Reshaping a minibinder against an ABM domain-containing protein

The binder covers a mostly helical surface on an ABM domain-containing protein from Geobacteraceae. Glycine, alanine, proline and leucine make much of this patch nonpolar, with exposed backbone and a few charged side chains alongside.

Target sequence: MLLSKVKISPVAGKRQEILDILQSVRGPTLAASGCLESSIFEEHDDEFSIVYMEEWQSRAEMIVHIRSPLYSRVLKAMELSGRQPEIRFYDVSATEGLDLIECARSSISEVRQ

Starting binder, 85 residues: MMRAIILIVEPDEEAIELAEEEAELLRAVGFEVEILTPDDPEYREVVEEFEEMGYAEELEEKPRLAVLYINEQGRKSVNFFPPRN

Folding the sequences together gives this model.
């Protein structure tokens, strides 16, 4: 599984344009082969950073998407950043859920007793 | 085949141009694309689909475009294009 994360710090007055561009990408991306998730986040406390995340079943399917004309919109959104965009791709070998938290915290109760 | 259905909620020259530009992009990506206006008989059927998915309120705000995407497995997603800033 591949996770892409793009963090954009909008140039003044361009925040809504970035959000509109990224929103236009989500629908078609979610319909693409191998897309598991496509999400737009805004940082709450400072409200100037936008994070765009995609989850892909395979590297090959993600690369097809990155090469597509649709991804040119993601690149346009990055160009509206006042600072260099922060870009990371994660190769995720395992996914865990709530059980991770429950297991990690069970020993805290024992120690306190 | 991936499908996209673009509704032009209130047709005008600008909304039609936006819909045609979006359709061109989606076809280049590999979507089969339909564009519908309120005069098309299929328009109301697609509006009902948006309402069944829980998007009645978003349609009442009269976006320029409402787009339904359907992947090859039948998974649905939507997007709304508000007025330009």
């Amino acid at each position: 599984m591949l996770l892409s994360k793009v963090k954009i710090s909008p140039v003044a007055g361009k925040r809504q344009e970035i959000l509109d561009i990224l929103q236009s990408v989500r629908g078609p991306t979610l319909a693409a082969s191998g897309c598991l998730e496509s999400s737009i986040f805004e940082e709450h406390d400072d409200e100037f950073s936008i994070v765009y995340m995609e989850e892909w079943q395979s590297r090959a399917e993600m690369i097809v998407h990155i090469r597509s004309p649709l991804y040119s919109r993601v690149l346009k959104a990055m160009e509206l950043s006042g600072r260099q965009p922060e870009i990371r791709f994660y190769d995720v070998s395992a996914t865990e859920g709530l059980d991770l938290i429950e297991c990690a915290r069970s020993s805290i109760s024992e120690v306190r007793q | 085949m991936m499908r996209a259905i673009i509704l032009i909620v209130e047709p005008d020259e600008e909304a039609i141009e936006l819909a045609e530009e979006e359709a061109e992009l989606l076809r280049a990506v590999g979507f089969e694309v339909e564009i519908l206006t309120p005069d098309d008989p299929e328009y109301r059927e697609v509006v009902e689909e948006f309402e069944e998915m829980g998007y009645a309120e978003e349609l009442e705000e009269k976006p320029r475009l409402a787009v339904l995407y359907i992947n090859e497995q039948g998974r649905k997603s939507v997007n709304f294009f508000p007025p330009r800033n």

All structures and changes in binding described here come from computation, with nothing measured in the lab. Each round mutates the parent sequence, the best binder so far, and mutations carry forward only where stated.

Round 1. Would alanine in place of Val78 be worth keeping for binding?

Result: Not especially; predicted binding barely changes. This valine in the binder's fourth strand only grazes the target's Gly27, and alanine makes no lasting contact, so there seems little to lose.

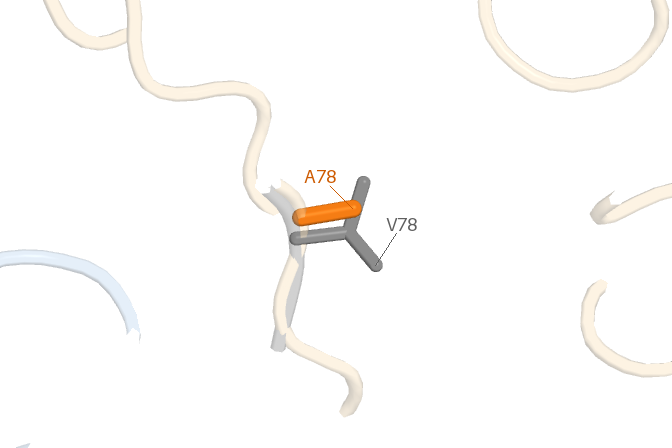
Alanine in place of Val78, with no target residue near enough to draw; close-ups show old side chains in gray, new ones in orange and target residues in blue. Throughout, dashed lines are the polar contacts of just the one model drawn; some don't hold up in repeat predictions, and the text doesn't count them.

Round 2. Does a variant with lysine in place of Val29 bind better or worse than the parent sequence?

Result: Far worse, by prediction. Val29, in the binder's first helix, rests against the target's Pro69 and Leu70. The variant cannot be placed reliably on the target, plausibly because a long, charged side chain suits this nonpolar spot poorly.

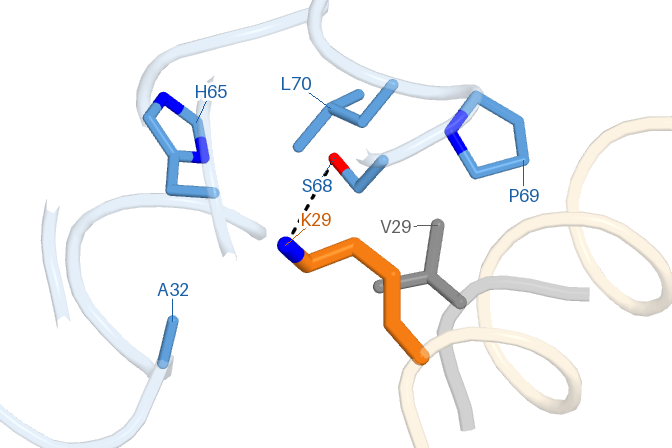
Lysine in place of Val29, near the target's Ser68, Pro69 and Leu70.

Round 3. Consider tryptophan in place of Leu25 and aspartate in place of Tyr69. Do they raise, lower or preserve binding?

Result: They sharply lower predicted binding, leaving no dependable bound arrangement. In the parent, Leu25 in the first helix meets the target's Pro69, Leu70 and Arg73, while Tyr69 in the third strand covers the target's Gly27 and Pro28. Tryptophan may crowd its site, and aspartate trades a broad ring for a charge; either could be responsible.

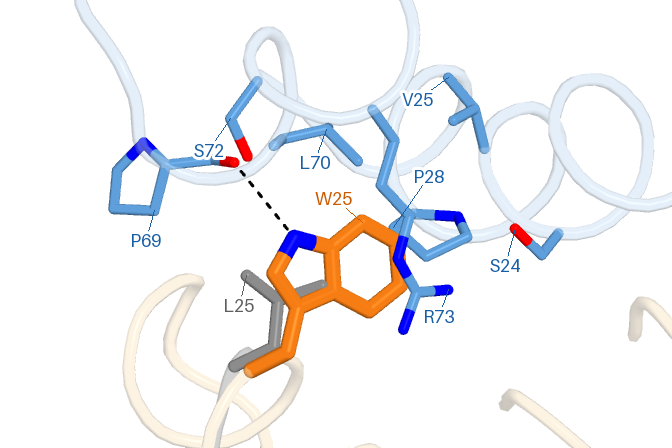
Tryptophan in place of Leu25, near the target's Pro69, Leu70 and Arg73.

Round 4. Is the binder worse with isoleucine in place of Val9 and alanine in place of Val78?

Result: No, it is predicted to bind about the same. Neither side chain at loop position 9 holds a target contact, and position 78 again loses only a glancing touch.

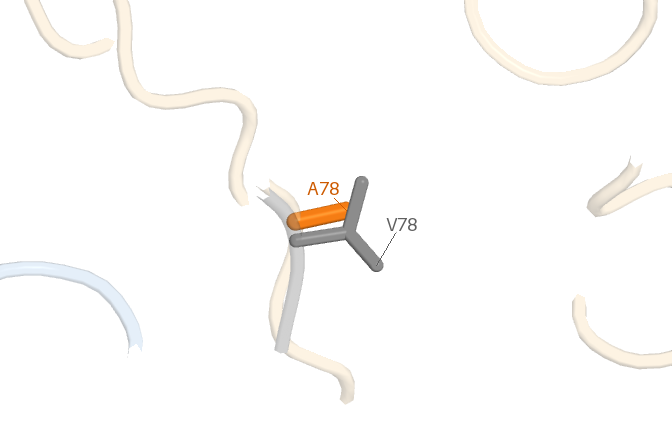
Alanine in place of Val78, with no target residue close enough to show.

Round 5. Would histidine in place of Asn71 and lysine in place of Arg75 be worth adopting?

Result: No, modelled binding declines. Histidine, in the third strand, keeps asparagine's contact with the target's Ala31. Lysine, in the fourth, loses arginine's hydrogen bond to the backbone of the target's Cys35. Its shorter reach may explain the decline, though the mutations are not tested separately.

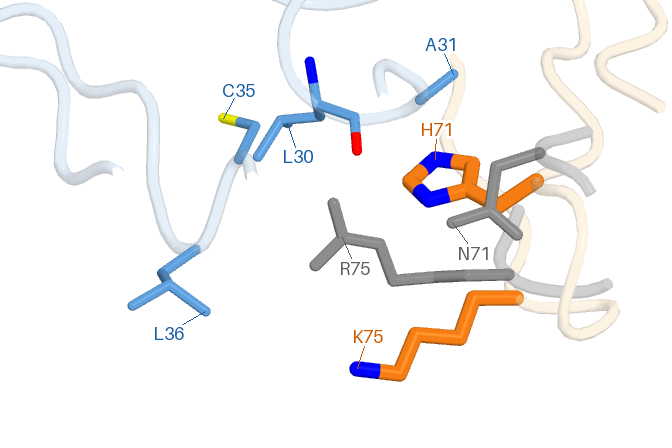
Histidine in place of Asn71 and lysine in place of Arg75, near the target's Ala31 and Cys35.

Round 6. With tryptophan in place of Tyr69 and phenylalanine in place of Arg75, does the design bind better or worse than its parent?

Result: Predicted binding is much worse, and no convincing complex forms. Tryptophan may be too bulky over the target's Gly27 and Pro28, and phenylalanine's ring cannot replace the hydrogen bond to the target's Cys35. Their separate effects are unknown.

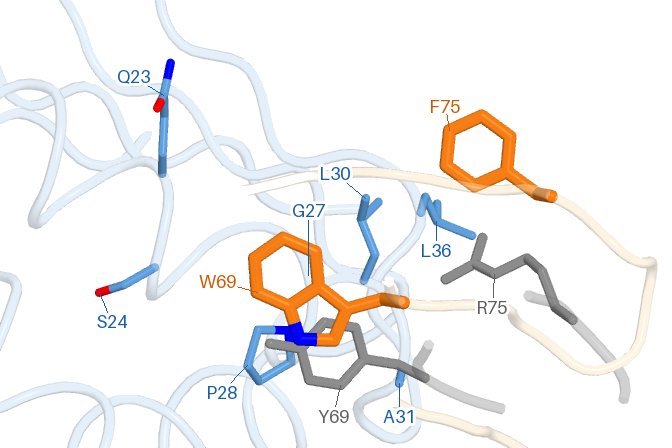
Tryptophan in place of Tyr69 and phenylalanine in place of Arg75, near the target's Gly27, Pro28 and Leu30.

Round 7. Consider leucine in place of Phe31 and serine in place of Arg75. Does binding rise, fall or hold?

Result: It is expected to fall. At loop position 31, leucine keeps the target's Ala31 but loses its Pro28, while the new serine loses the bond to its Cys35. The binder's Ser77 and Asn79 also give up hydrogen bonds, and new packing by its Met2 on the target's Ala31 and Ala32 apparently fails to compensate. Either shortened side chain could contribute.

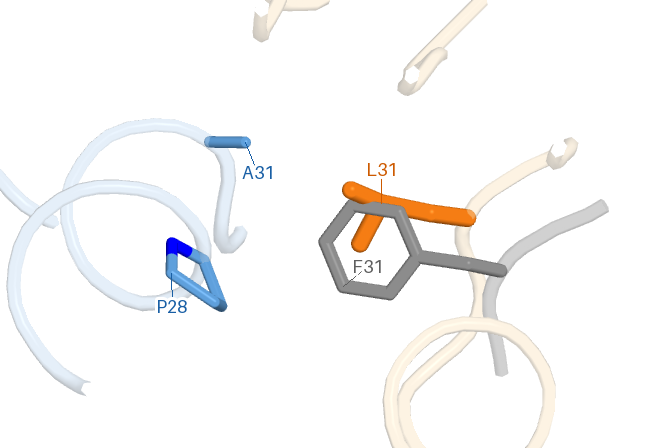
Leucine in place of Phe31, beside the target's Pro28 and Ala31.

Round 8. Is the binder worse after serine goes in place of Asn79?

Result: No, it is predicted to bind far better, and this becomes the parent sequence. Asparagine, in the fourth strand, hydrogen-bonds to the target's Gln23, whereas serine only brushes the target's Gln23, Gly27 and Pro28. The binder's Arg75 gains a hydrogen bond to the backbone of the target's Leu36, while the binder's Leu25 leaves the target's Pro69. A smaller side chain may let the strand settle better, but the contacts do not fully explain so large a gain.

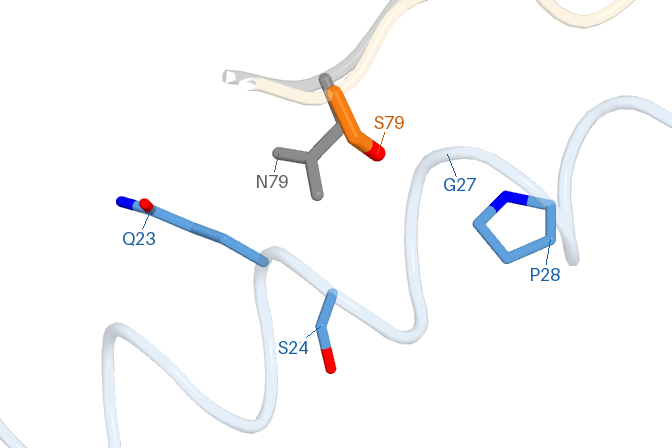
Serine in place of Asn79, near the target's Gln23, Gly27 and Pro28.

Round 9. Would isoleucine in place of Leu26 and phenylalanine in place of Val29 be worth keeping?

Result: No, computed binding drops steeply, and the binder's placement becomes uncertain. In the parent, these first-helix residues lie against the target's Pro28 and Pro69, respectively. Both replacements are nonpolar, so shape or size at one or both positions is the likely problem.

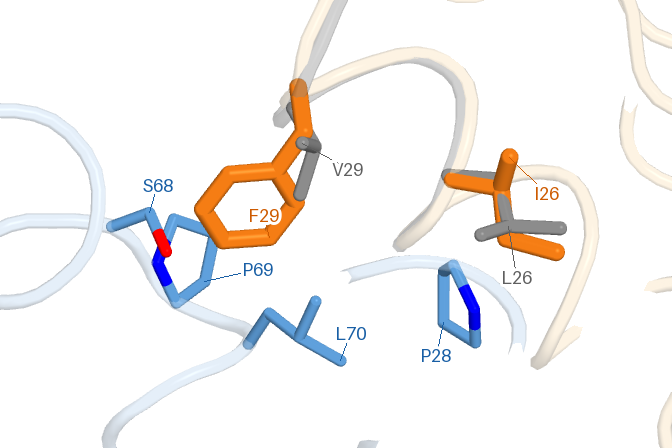
Isoleucine in place of Leu26 and phenylalanine in place of Val29, overlaid on the parent's pose near the target's Pro28 and Pro69.

Round 10. Does a variant carrying methionine in place of Phe31 bind the target better or worse than the parent sequence?

Result: Worse, by prediction. Methionine retains contact with the target's Pro28 but loses its Ala31, the reverse of leucine in round 7. The flat phenylalanine ring appears better able to span both.

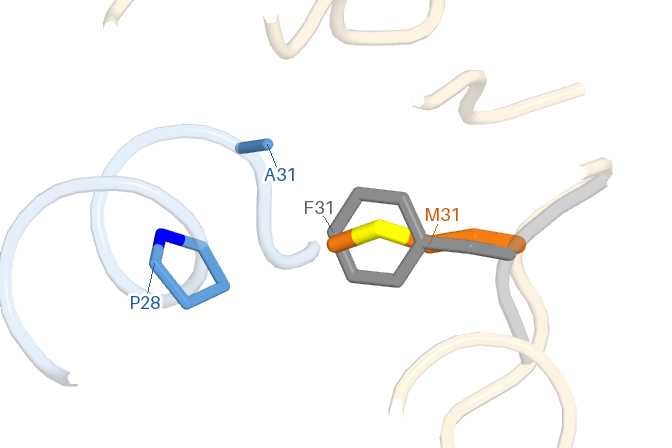
Methionine in place of Phe31, beside the target's Pro28 and Ala31.

Round 11. Consider methionine in place of Glu22. Does it raise, lower or preserve binding?

Result: It greatly lowers modelled binding. Glu22, in the first helix, forms a salt bridge with the target's Arg73; uncharged methionine instead leans on the target's Ser24. The binder's Ser77 also loses its hydrogen bond to the target's Gly27. New backbone hydrogen bonds and a salt bridge from the binder's Arg64 to the target's Asp20 seem unable to offset these losses.

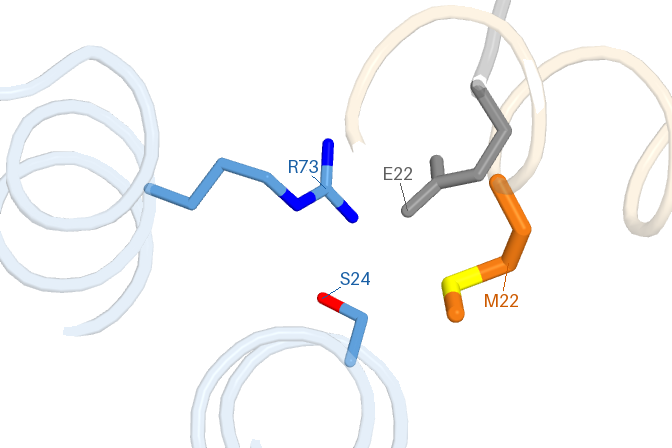
Methionine in place of Glu22, near the target's Ser24 and Arg73.

Round 12. Is the binder worse with tyrosine in place of Phe81?

Result: Yes, it is predicted to bind worse. Both rings, in the fourth strand, sit against the target's Ser24, so the contacts leave the cost of the added hydroxyl unexplained.

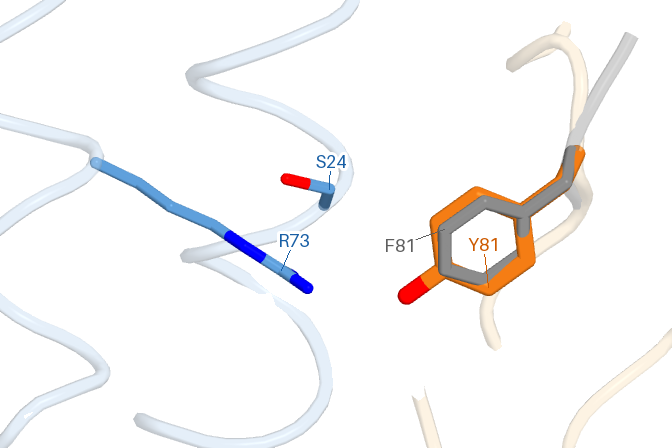
Tyrosine in place of Phe81, near the target's Ser24 and Arg73.

Round 13. Would lysine in place of Met2 be worth adopting?

Result: Not especially; expected binding hardly moves. Methionine, in the binder's opening loop, rests on the target's Ala32, while lysine skims that residue and its neighbor Ala31. This packing seems to matter little.

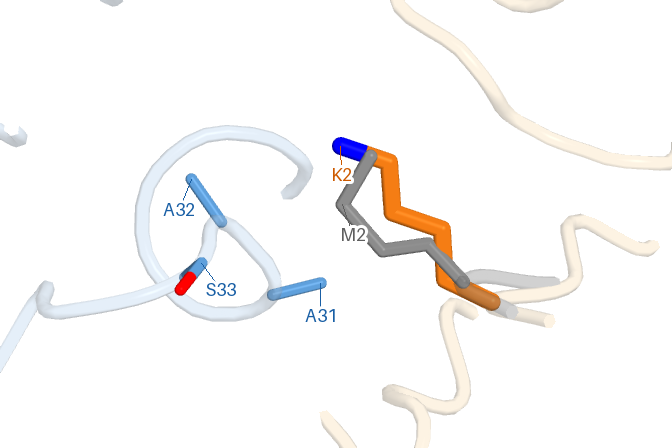
Lysine in place of Met2, near the target's Ala31, Ala32 and Ser33.

Round 14. Does a variant with leucine in place of Glu22 bind better or worse than the parent sequence?

Result: Far worse in the prediction, with no reliable bound position. Like methionine, leucine cannot form a salt bridge with the target's Arg73, which suggests that the negative charge matters.

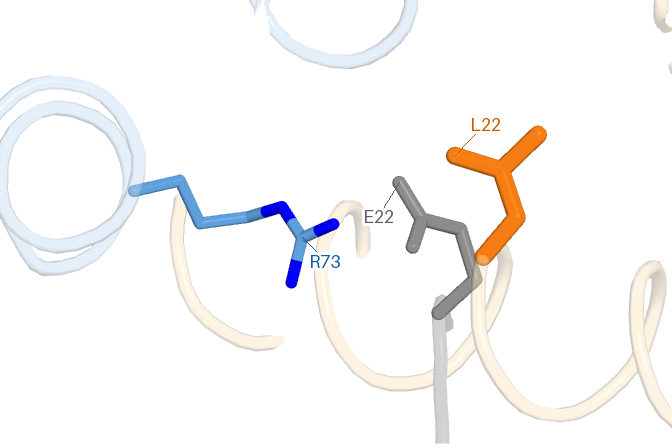
Leucine in place of Glu22, beside the target's Arg73.

Round 15. Consider proline in place of Met2 and lysine in place of Glu61. Does binding rise, fall or hold?

Result: Predicted binding rises, and both mutations join the parent sequence. Proline trades packing on the target's Ala32 for a light touch on its Ala31, and position 61, in the third helix, has no lasting target contact before or after. The gains lie elsewhere: the binder's Ser77 meets the target's Gly27, the binder's Phe80 forms a backbone hydrogen bond with the target's Gln23, and the binder's Pro82 reaches the target's Asp20. The effect looks indirect and cannot be assigned to either mutation.

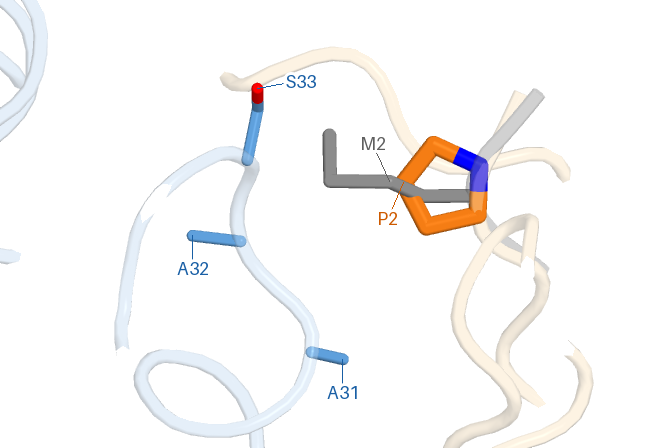
Proline in place of Met2, near the target's Ala31, Ala32 and Ser33.

Round 16. Is the binder worse with serine in place of Asn71 and alanine in place of Val78?

Result: No, it is predicted to bind better, and both mutations are kept. Position 71 still lies against the target's Ala31 and position 78 still grazes its Gly27, so these contacts do not explain the gain. Alanine's earlier neutrality points toward serine, but that was in a different parent sequence.

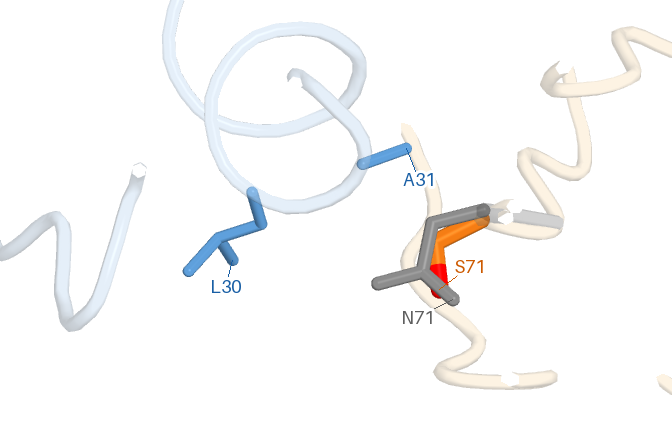
Serine in place of Asn71, beside the target's Leu30 and Ala31.

The best design overall carries Pro2, Lys61, Ser71, Ala78 and Ser79. It is predicted to bind far better than the starting binder, with a confidently modelled interface.

Final binder: MPRAIILIVEPDEEAIELAEEEAELLRAVGFEVEILTPDDPEYREVVEEFEEMGYAEELEKKPRLAVLYISEQGRKSASFFPPRN

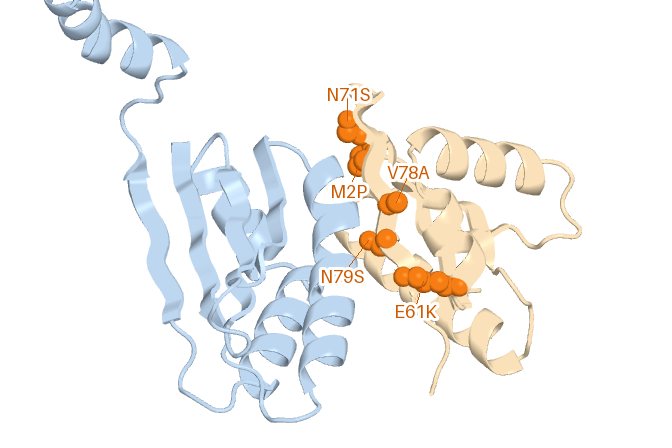
The final complex, with the target pale blue, the binder pale orange and side chains that differ from the start as orange spheres.

Against this target, the predictions favor a first helix with glutamate at 22, facing the target's Arg73, and aliphatic side chains at 25, 26 and 29, covering the target's Leu70, Pro28 and Pro69. They also favor the binder's Phe31 and Tyr69 over the target's Gly27, Pro28 and Ala31, and the binder's Phe81 against the target's Ser24.

Along the binder's strands, the favored design has small serines at 71, 77 and 79, the latter two hydrogen-bonding to target backbone. Its long Arg75 reaches the backbone of the target's Leu30, Cys35 and Leu36 and forms a salt bridge with the target's Glu37.

The predictions argue against nonpolar replacements at binder position 22, lysine at 29, methionine at 31, asparagine at 79 and tyrosine at 81. Large rings at 25 or 29 and replacements for the binder's Leu26, Tyr69 or Arg75 also look risky, though that evidence comes only from paired mutations.